Designing a nanobody against a bacterial oligoketide cyclase

Target, oligoketide cyclase: MKTIKRQIEINRPQEEVFDLTQDYAKRLDWDSYLAKAYLLGNANEADIGVDSFCQNRYGSVMISRYISFNRPHVAAVTMIKGPFILKRFSGAWNVKEIDKQRSKLTFTYHFELKGGVIGRLLLPIASHFFSSDMNKRLFAIKRHLESNIKRPF

Starting nanobody, numbered sequentially along the chain: EVQLVESGGGLVQPGGSLRLSCAASGSTSNVVMKAWYRQAPGKGRELVAGIARSGVTNYADSVKGRFTISRDNAKNTLYLQMNSLRPEDTAVYYCAFDIYRPATLFLDKYWGQGTLVTVSS

Modelled complex:
Amino acid sequence: MKTIKRQIEINRPQEEVFDLTQDYAKRLDWDSYLAKAYLLGNANEADIGVDSFCQNRYGSVMISRYISFNRPHVAAVTMIKGPFILKRFSGAWNVKEIDKQRSKLTFTYHFELKGGVIGRLLLPIASHFFSSDMNKRLFAIKRHLESNIKRPF
Amino acid sequence: EVQLVESGGGLVQPGGSLRLSCAASGSTSNVVMKAWYRQAPGKGRELVAGIARSGVTNYADSVKGRFTISRDNAKNTLYLQMNSLRPEDTAVYYCAFDIYRPATLFLDKYWGQGTLVTVSS
Repeated sequence: MKTIKRQIEINRPQEEVFDLTQDYAKRLDWDSYLAKAYLLGNANEADIGVDSFCQNRYGSVMISRYISFNRPHVAAVTMIKGPFILKRFSGAWNVKEIDKQRSKLTFTYHFELKGGVIGRLLLPIASHFFSSDMNKRLFAIKRHLESNIKRPF
Repeated sequence: EVQLVESGGGLVQPGGSLRLSCAASGSTSNVVMKAWYRQAPGKGRELVAGIARSGVTNYADSVKGRFTISRDNAKNTLYLQMNSLRPEDTAVYYCAFDIYRPATLFLDKYWGQGTLVTVSS
């Protein structure tokens, strides 16, 4: 079991930060890693037990299930179907208010790899990749939210 | 700490209907998803229908419009109404609950023992 946490401060209110992380209609506006992202079933919004579909630009698919959801504080999912090398994977977004105009966004992964000895040898490489990817996503969220340009519509 | 017992299986003619029930005992406060799976002879176990804690439903394409998942939270019971049954629906049907474990942020799945549905042509 490996745990990776990365965090960033964002100069926007807590609710705005949380809502962007959970808005699948806007996910591709800031998340350049993904090619497809949407909720499954008859869901219009995220909530406990709802499944999500994500596909990256290389074609890899992950289907995840919400295991925690408490706006504007926490949202967490666990993988129910995904890349063969992952035995288990869970991701969480936590948003903490610093003040009325500033928030701390924490992104957490918990995961295990398949493959016994080979999986253990690959773990440092996978951990480095996830850490880099998580930082890129956090910065992308910050950049998107802190744009000085309000949309005219 | 959840035990699941299915009932309602049996022999039915094509076009007929059956209602499956799954009685749960124990705590359901951490259950995030309740589902019906089935396993036909010589095949793997497949999802038939699921209902999330929020009430959101999900169905396999092969059963959409014919099967309806529902629940009674007060009775701790999950249902599957199966209409317009076909021989291809013949399988052992299993009730499953996914339970969230906060310490690990993962799910454990609990299974019932299954109930046989036979649709004879």

All structures and binding effects here are computed estimates, with no experimental test behind them.

Problem. The first candidate carries D98Y in the nanobody's CDR3. How does it compare with the starting design?

Solution. Predicted binding is much weaker. D98 forms a salt bridge with target R65, whereas the tyrosine variant cannot be placed on the target with confidence. Losing the negative partner for that arginine is a likely cause. The starting design remains the current lead.

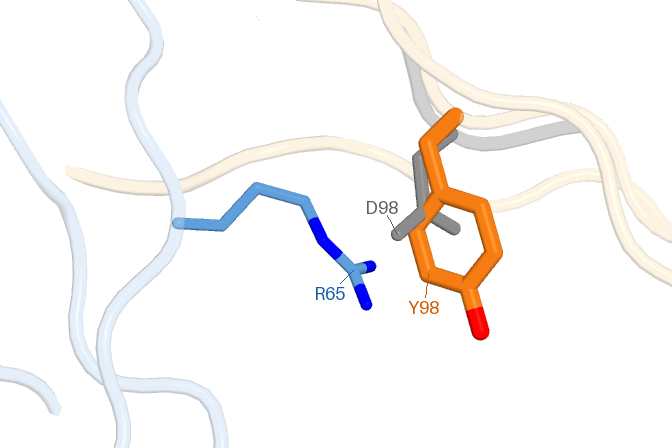
D98Y near target R65, overlaid on the earlier design's pose, with the old side chain gray, the new one orange and target residues blue. Here and below, any dashes link polar atoms that lie close in one sampled model; a bond that most other predictions lack is treated as absent in the text.

Problem. What does N58Q in CDR2 do?

Solution. The mutation is computed to be strongly favorable. N58 only grazes target G41, while Q58 hydrogen-bonds to target D51. Glutamine offers the same amide on a longer side chain, which probably brings the carboxylate within reach. This candidate becomes the current lead.

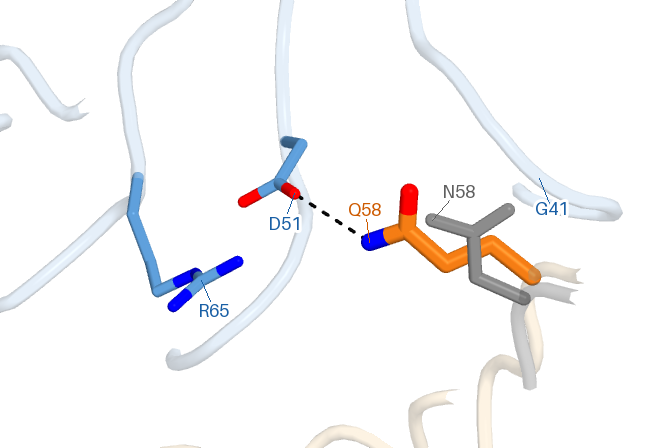
N58Q with target G41, D51 and R65.

Problem. How does the current lead respond to L107K in CDR3?

Solution. The calculation heavily disfavors it. L107 rests against target R65, I67 and T78. Lysine retains only the packing with T78 and puts a positive charge near R65, so lost nonpolar contact and repulsion may both contribute. L107 stays.

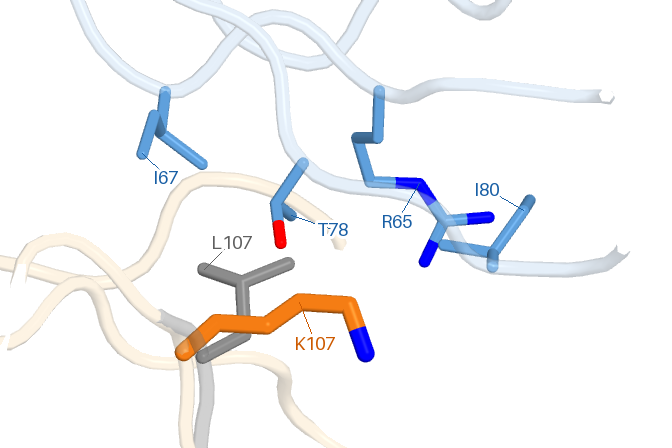
L107K with target R65, I67, T78 and I80.

Problem. What follows from T57I in CDR2?

Solution. This candidate is expected to be a weaker binder. The backbone of T57 hydrogen-bonds with target N42, in a loop. Isoleucine only brushes target G41 and N42, and neighboring binder V56 loses its contact with N42 too. The side chain seems to influence how the backbone sits. T57 is kept.

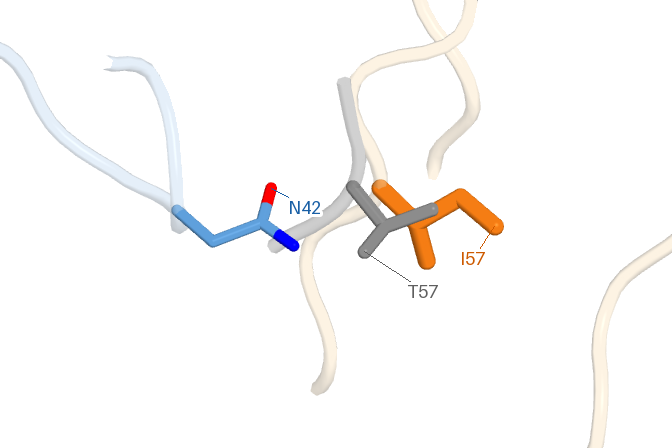
T57I beside target N42.

Problem. How does D98Y fare now that the current lead contains Q58?

Solution. Again, predicted binding is far weaker. The design with a salt bridge to target R65 gives way to one with no reliable modeled position. Q58 apparently cannot compensate, and D98 is retained.

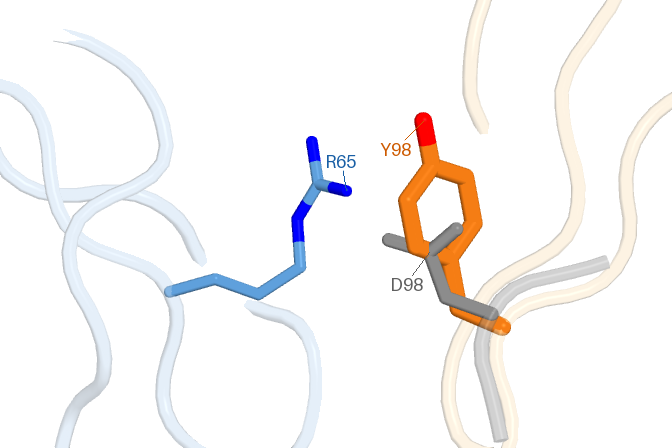
D98Y near target R65, overlaid on the earlier design's pose.

Problem. T57S keeps a hydroxyl in CDR2 but removes a methyl group. What is the effect?

Solution. The change is computed to be unfavorable. The backbone hydrogen bonds to target N42 disappear, leaving faint contact with G41 and N42. Serine shares threonine's hydroxyl and isoleucine its branching, so both features may be needed to position this segment. The current lead stands.

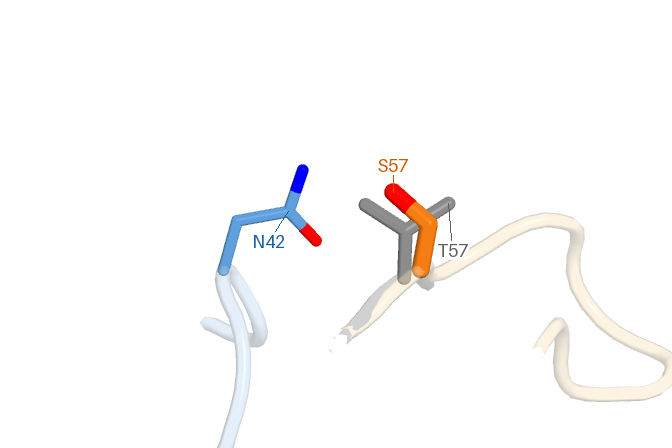
T57S beside target N42.

Problem. What happens with L107Y in CDR3?

Solution. The candidate is expected to be a much weaker binder. Tyrosine hydrogen-bonds to target R65 and touches T78 and I80, while binder V32 picks up target I67. Like lysine, however, it gives up leucine's own packing against I67, which suggests that a compact nonpolar group fits best here. The mutation is dropped.

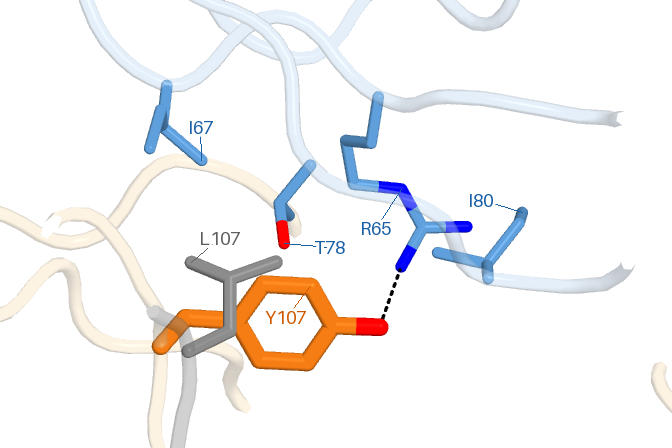
L107Y with target R65, I67, T78 and I80.

Problem. What does F106T in CDR3 do?

Solution. Predicted binding is essentially unchanged. F106 lies across target M1, R88, F89, S90 and H110, whereas threonine makes only marginal contact with R88. The contacts do not explain why so large a loss is tolerated. The current lead keeps F106.

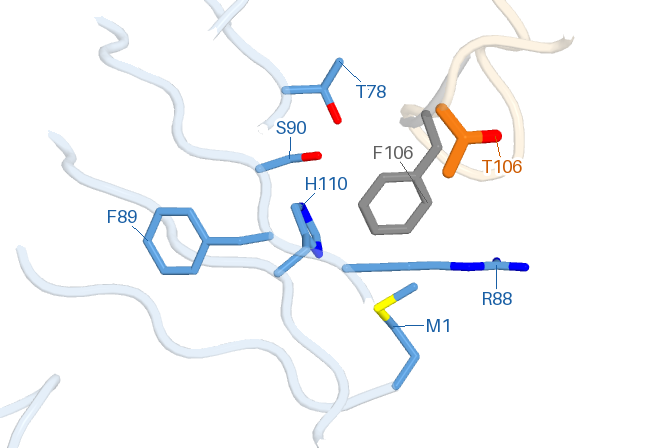
F106T with target M1, T78, R88, F89, S90 and H110.

Problem. And F106L, at the same position?

Solution. The calculation disfavors it. Of phenylalanine's target partners, leucine holds only R88. Threonine makes even less contact without a penalty, so lost packing alone cannot account for the result. F106 stays.

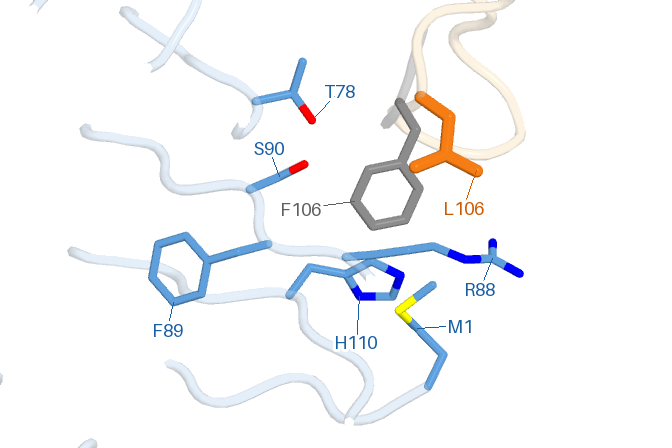
F106L with target M1, T78, R88, F89, S90 and H110.

Problem. How does L105F, next door in CDR3, compare?

Solution. Predicted binding is stronger. Phenylalanine preserves leucine's backbone hydrogen bond to target S90 and its contact with H110, and also reaches target M1. The broader ring plausibly covers more surface without disturbing the backbone. F105 joins Q58 in the current lead.

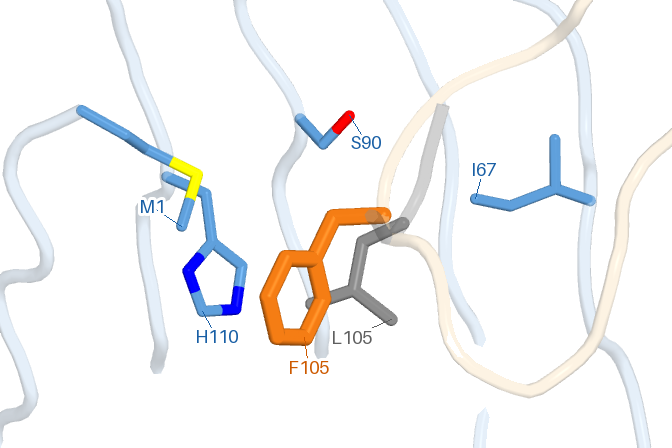
L105F with target M1, I67, S90 and H110.

Problem. What results from combining V56L and T57I in CDR2?

Solution. The pair is computed to be unfavorable. V56 nestles against target N42, A43 and V50, but leucine keeps only A43. In this lead T57 bonds to N42 through both backbone and side chain, whereas isoleucine has no lasting target contact. The bond from binder Q58 to target D51 also goes. T57I was already disfavored alone, so the share due to V56L is unknown. Neither is kept.

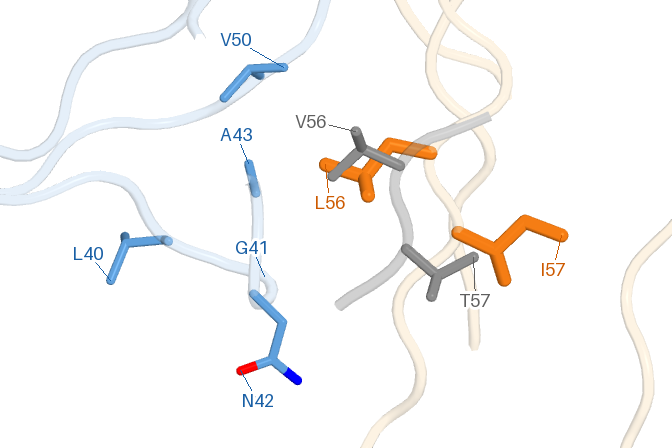
V56L and T57I with target L40, G41, N42, A43 and V50.

Problem. What is the effect of R53K in CDR2?

Solution. The calculation is about neutral. Both residues lean against target I48, a contact that the hydrocarbon portion of either side chain can presumably supply. R53 remains.

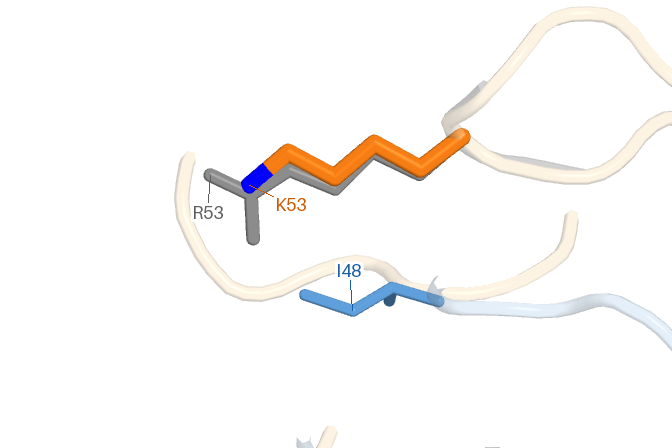
R53K beside target I48.

Problem. How does a candidate with M33Y in CDR1 and A52G in CDR2 fare?

Solution. It is expected to be a stronger binder. Y33 maintains methionine's contact with target R65 and extends to target G49, while position 52 goes from packing against G49 to scarcely meeting it. Binder Q58 also settles against target D51. Glycine may make room for the ring, but neither mutation is tested alone, so the credit is shared. Both enter the current lead.

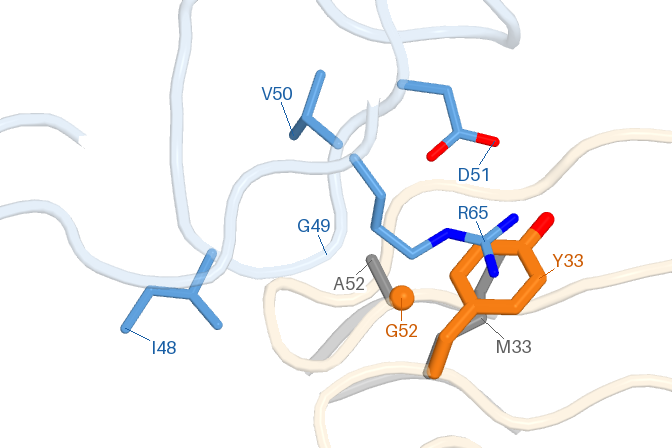
M33Y and A52G with target I48, G49, V50, D51 and R65.

Problem. What does Y33K in CDR1 do to this lead?

Solution. Predicted binding is weaker. Where tyrosine rests against target G49 and R65, lysine hydrogen-bonds to the G49 backbone and forms a salt bridge with target D51, but sets its charge against R65. Binder Q58 shifts its packing from D51 to target G41. Repulsion and the loss of the ring may outweigh the new bonds. Y33 is kept.

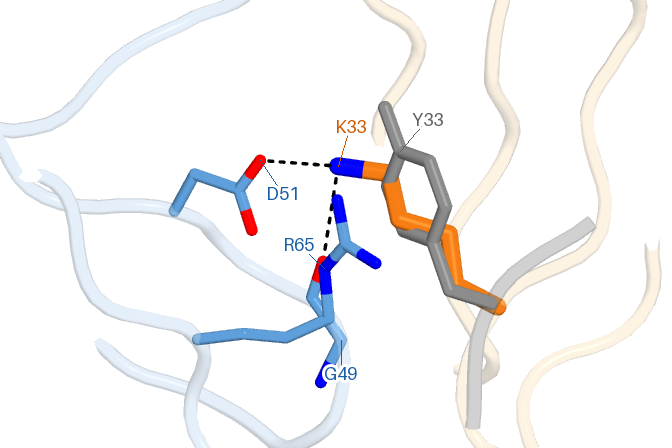
Y33K with target G49, D51 and R65.

Problem. What happens when D98L and F106W are made together in CDR3?

Solution. The combination is strongly disfavored by the calculation. L98 hardly reaches target R65, so the salt bridge is gone, while W106 meets the same target residues as phenylalanine. Binder T57 loses its main-chain pairing with target N42, and binder K109 no longer sits near the like-charged R65. The missing salt bridge is the main suspect, though this pair alone cannot establish that. The current lead stands.

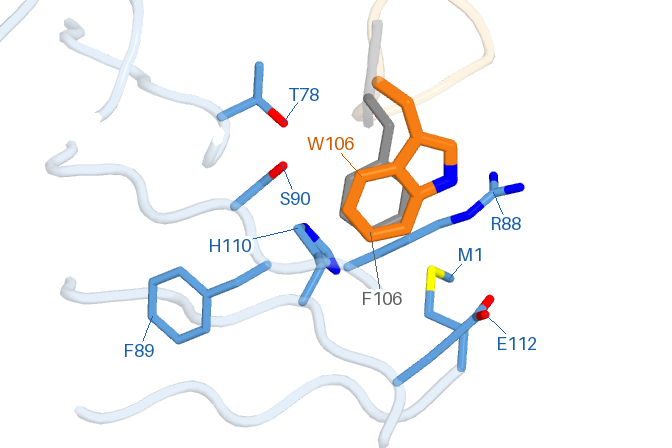
F106W with target M1, T78, R88, F89, S90, H110 and E112.

Problem. What does F106W do by itself?

Solution. Predicted binding stays about level. Tryptophan covers target M1, R88, F89, S90 and H110, just as phenylalanine does. This points to D98L as the source of the preceding loss, in line with D98Y. F106 is retained.

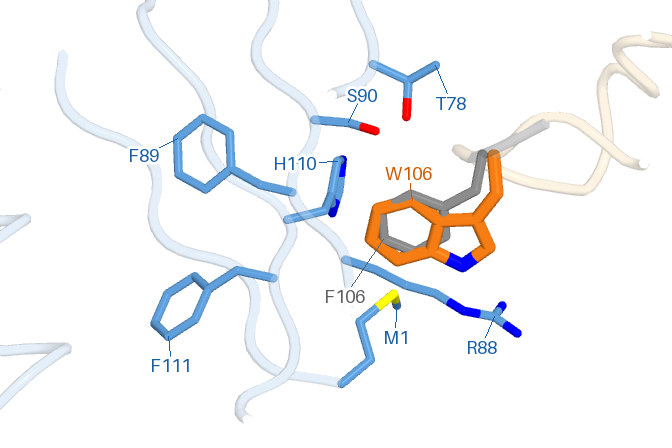
F106W with target M1, T78, R88, F89, S90, H110 and F111.

The best design overall carries M33Y, A52G, N58Q and L105F. Its interface is modeled with confidence, and its predicted binding is much stronger than that of the starting nanobody.

Final sequence: EVQLVESGGGLVQPGGSLRLSCAASGSTSNVVYKAWYRQAPGKGRELVAGIGRSGVTQYADSVKGRFTISRDNAKNTLYLQMNSLRPEDTAVYYCAFDIYRPATFFLDKYWGQGTLVTVSS

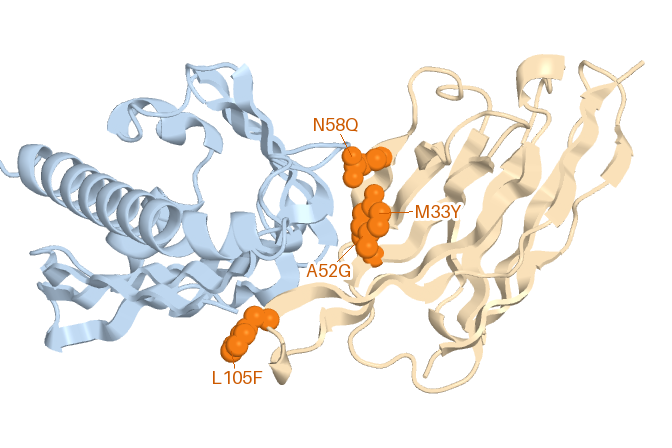
The final complex, with the target pale blue, the binder pale orange and the side chains that differ from the start as orange spheres.

On this target, the predictions favor a binder that surrounds R65 with an acidic partner at position 98, a compact nonpolar leucine at 107 that also meets target I67 and T78, and tyrosine at 33, paired with glycine at 52. In CDR2 they favor threonine at 57 for hydrogen bonds to target N42, and glutamine at 58 to reach target D51. An aromatic ring at 105 suits target M1 and H110. Position 53 accepts arginine or lysine, and 106 accepts phenylalanine, tryptophan or threonine, though leucine is disfavored.

The predictions argue against removing the charge of binder D98, adding lysine near target R65, or loosening the hold on target N42. They also show, at positions 33 and 107, that a new polar bond need not repay the packing it replaces.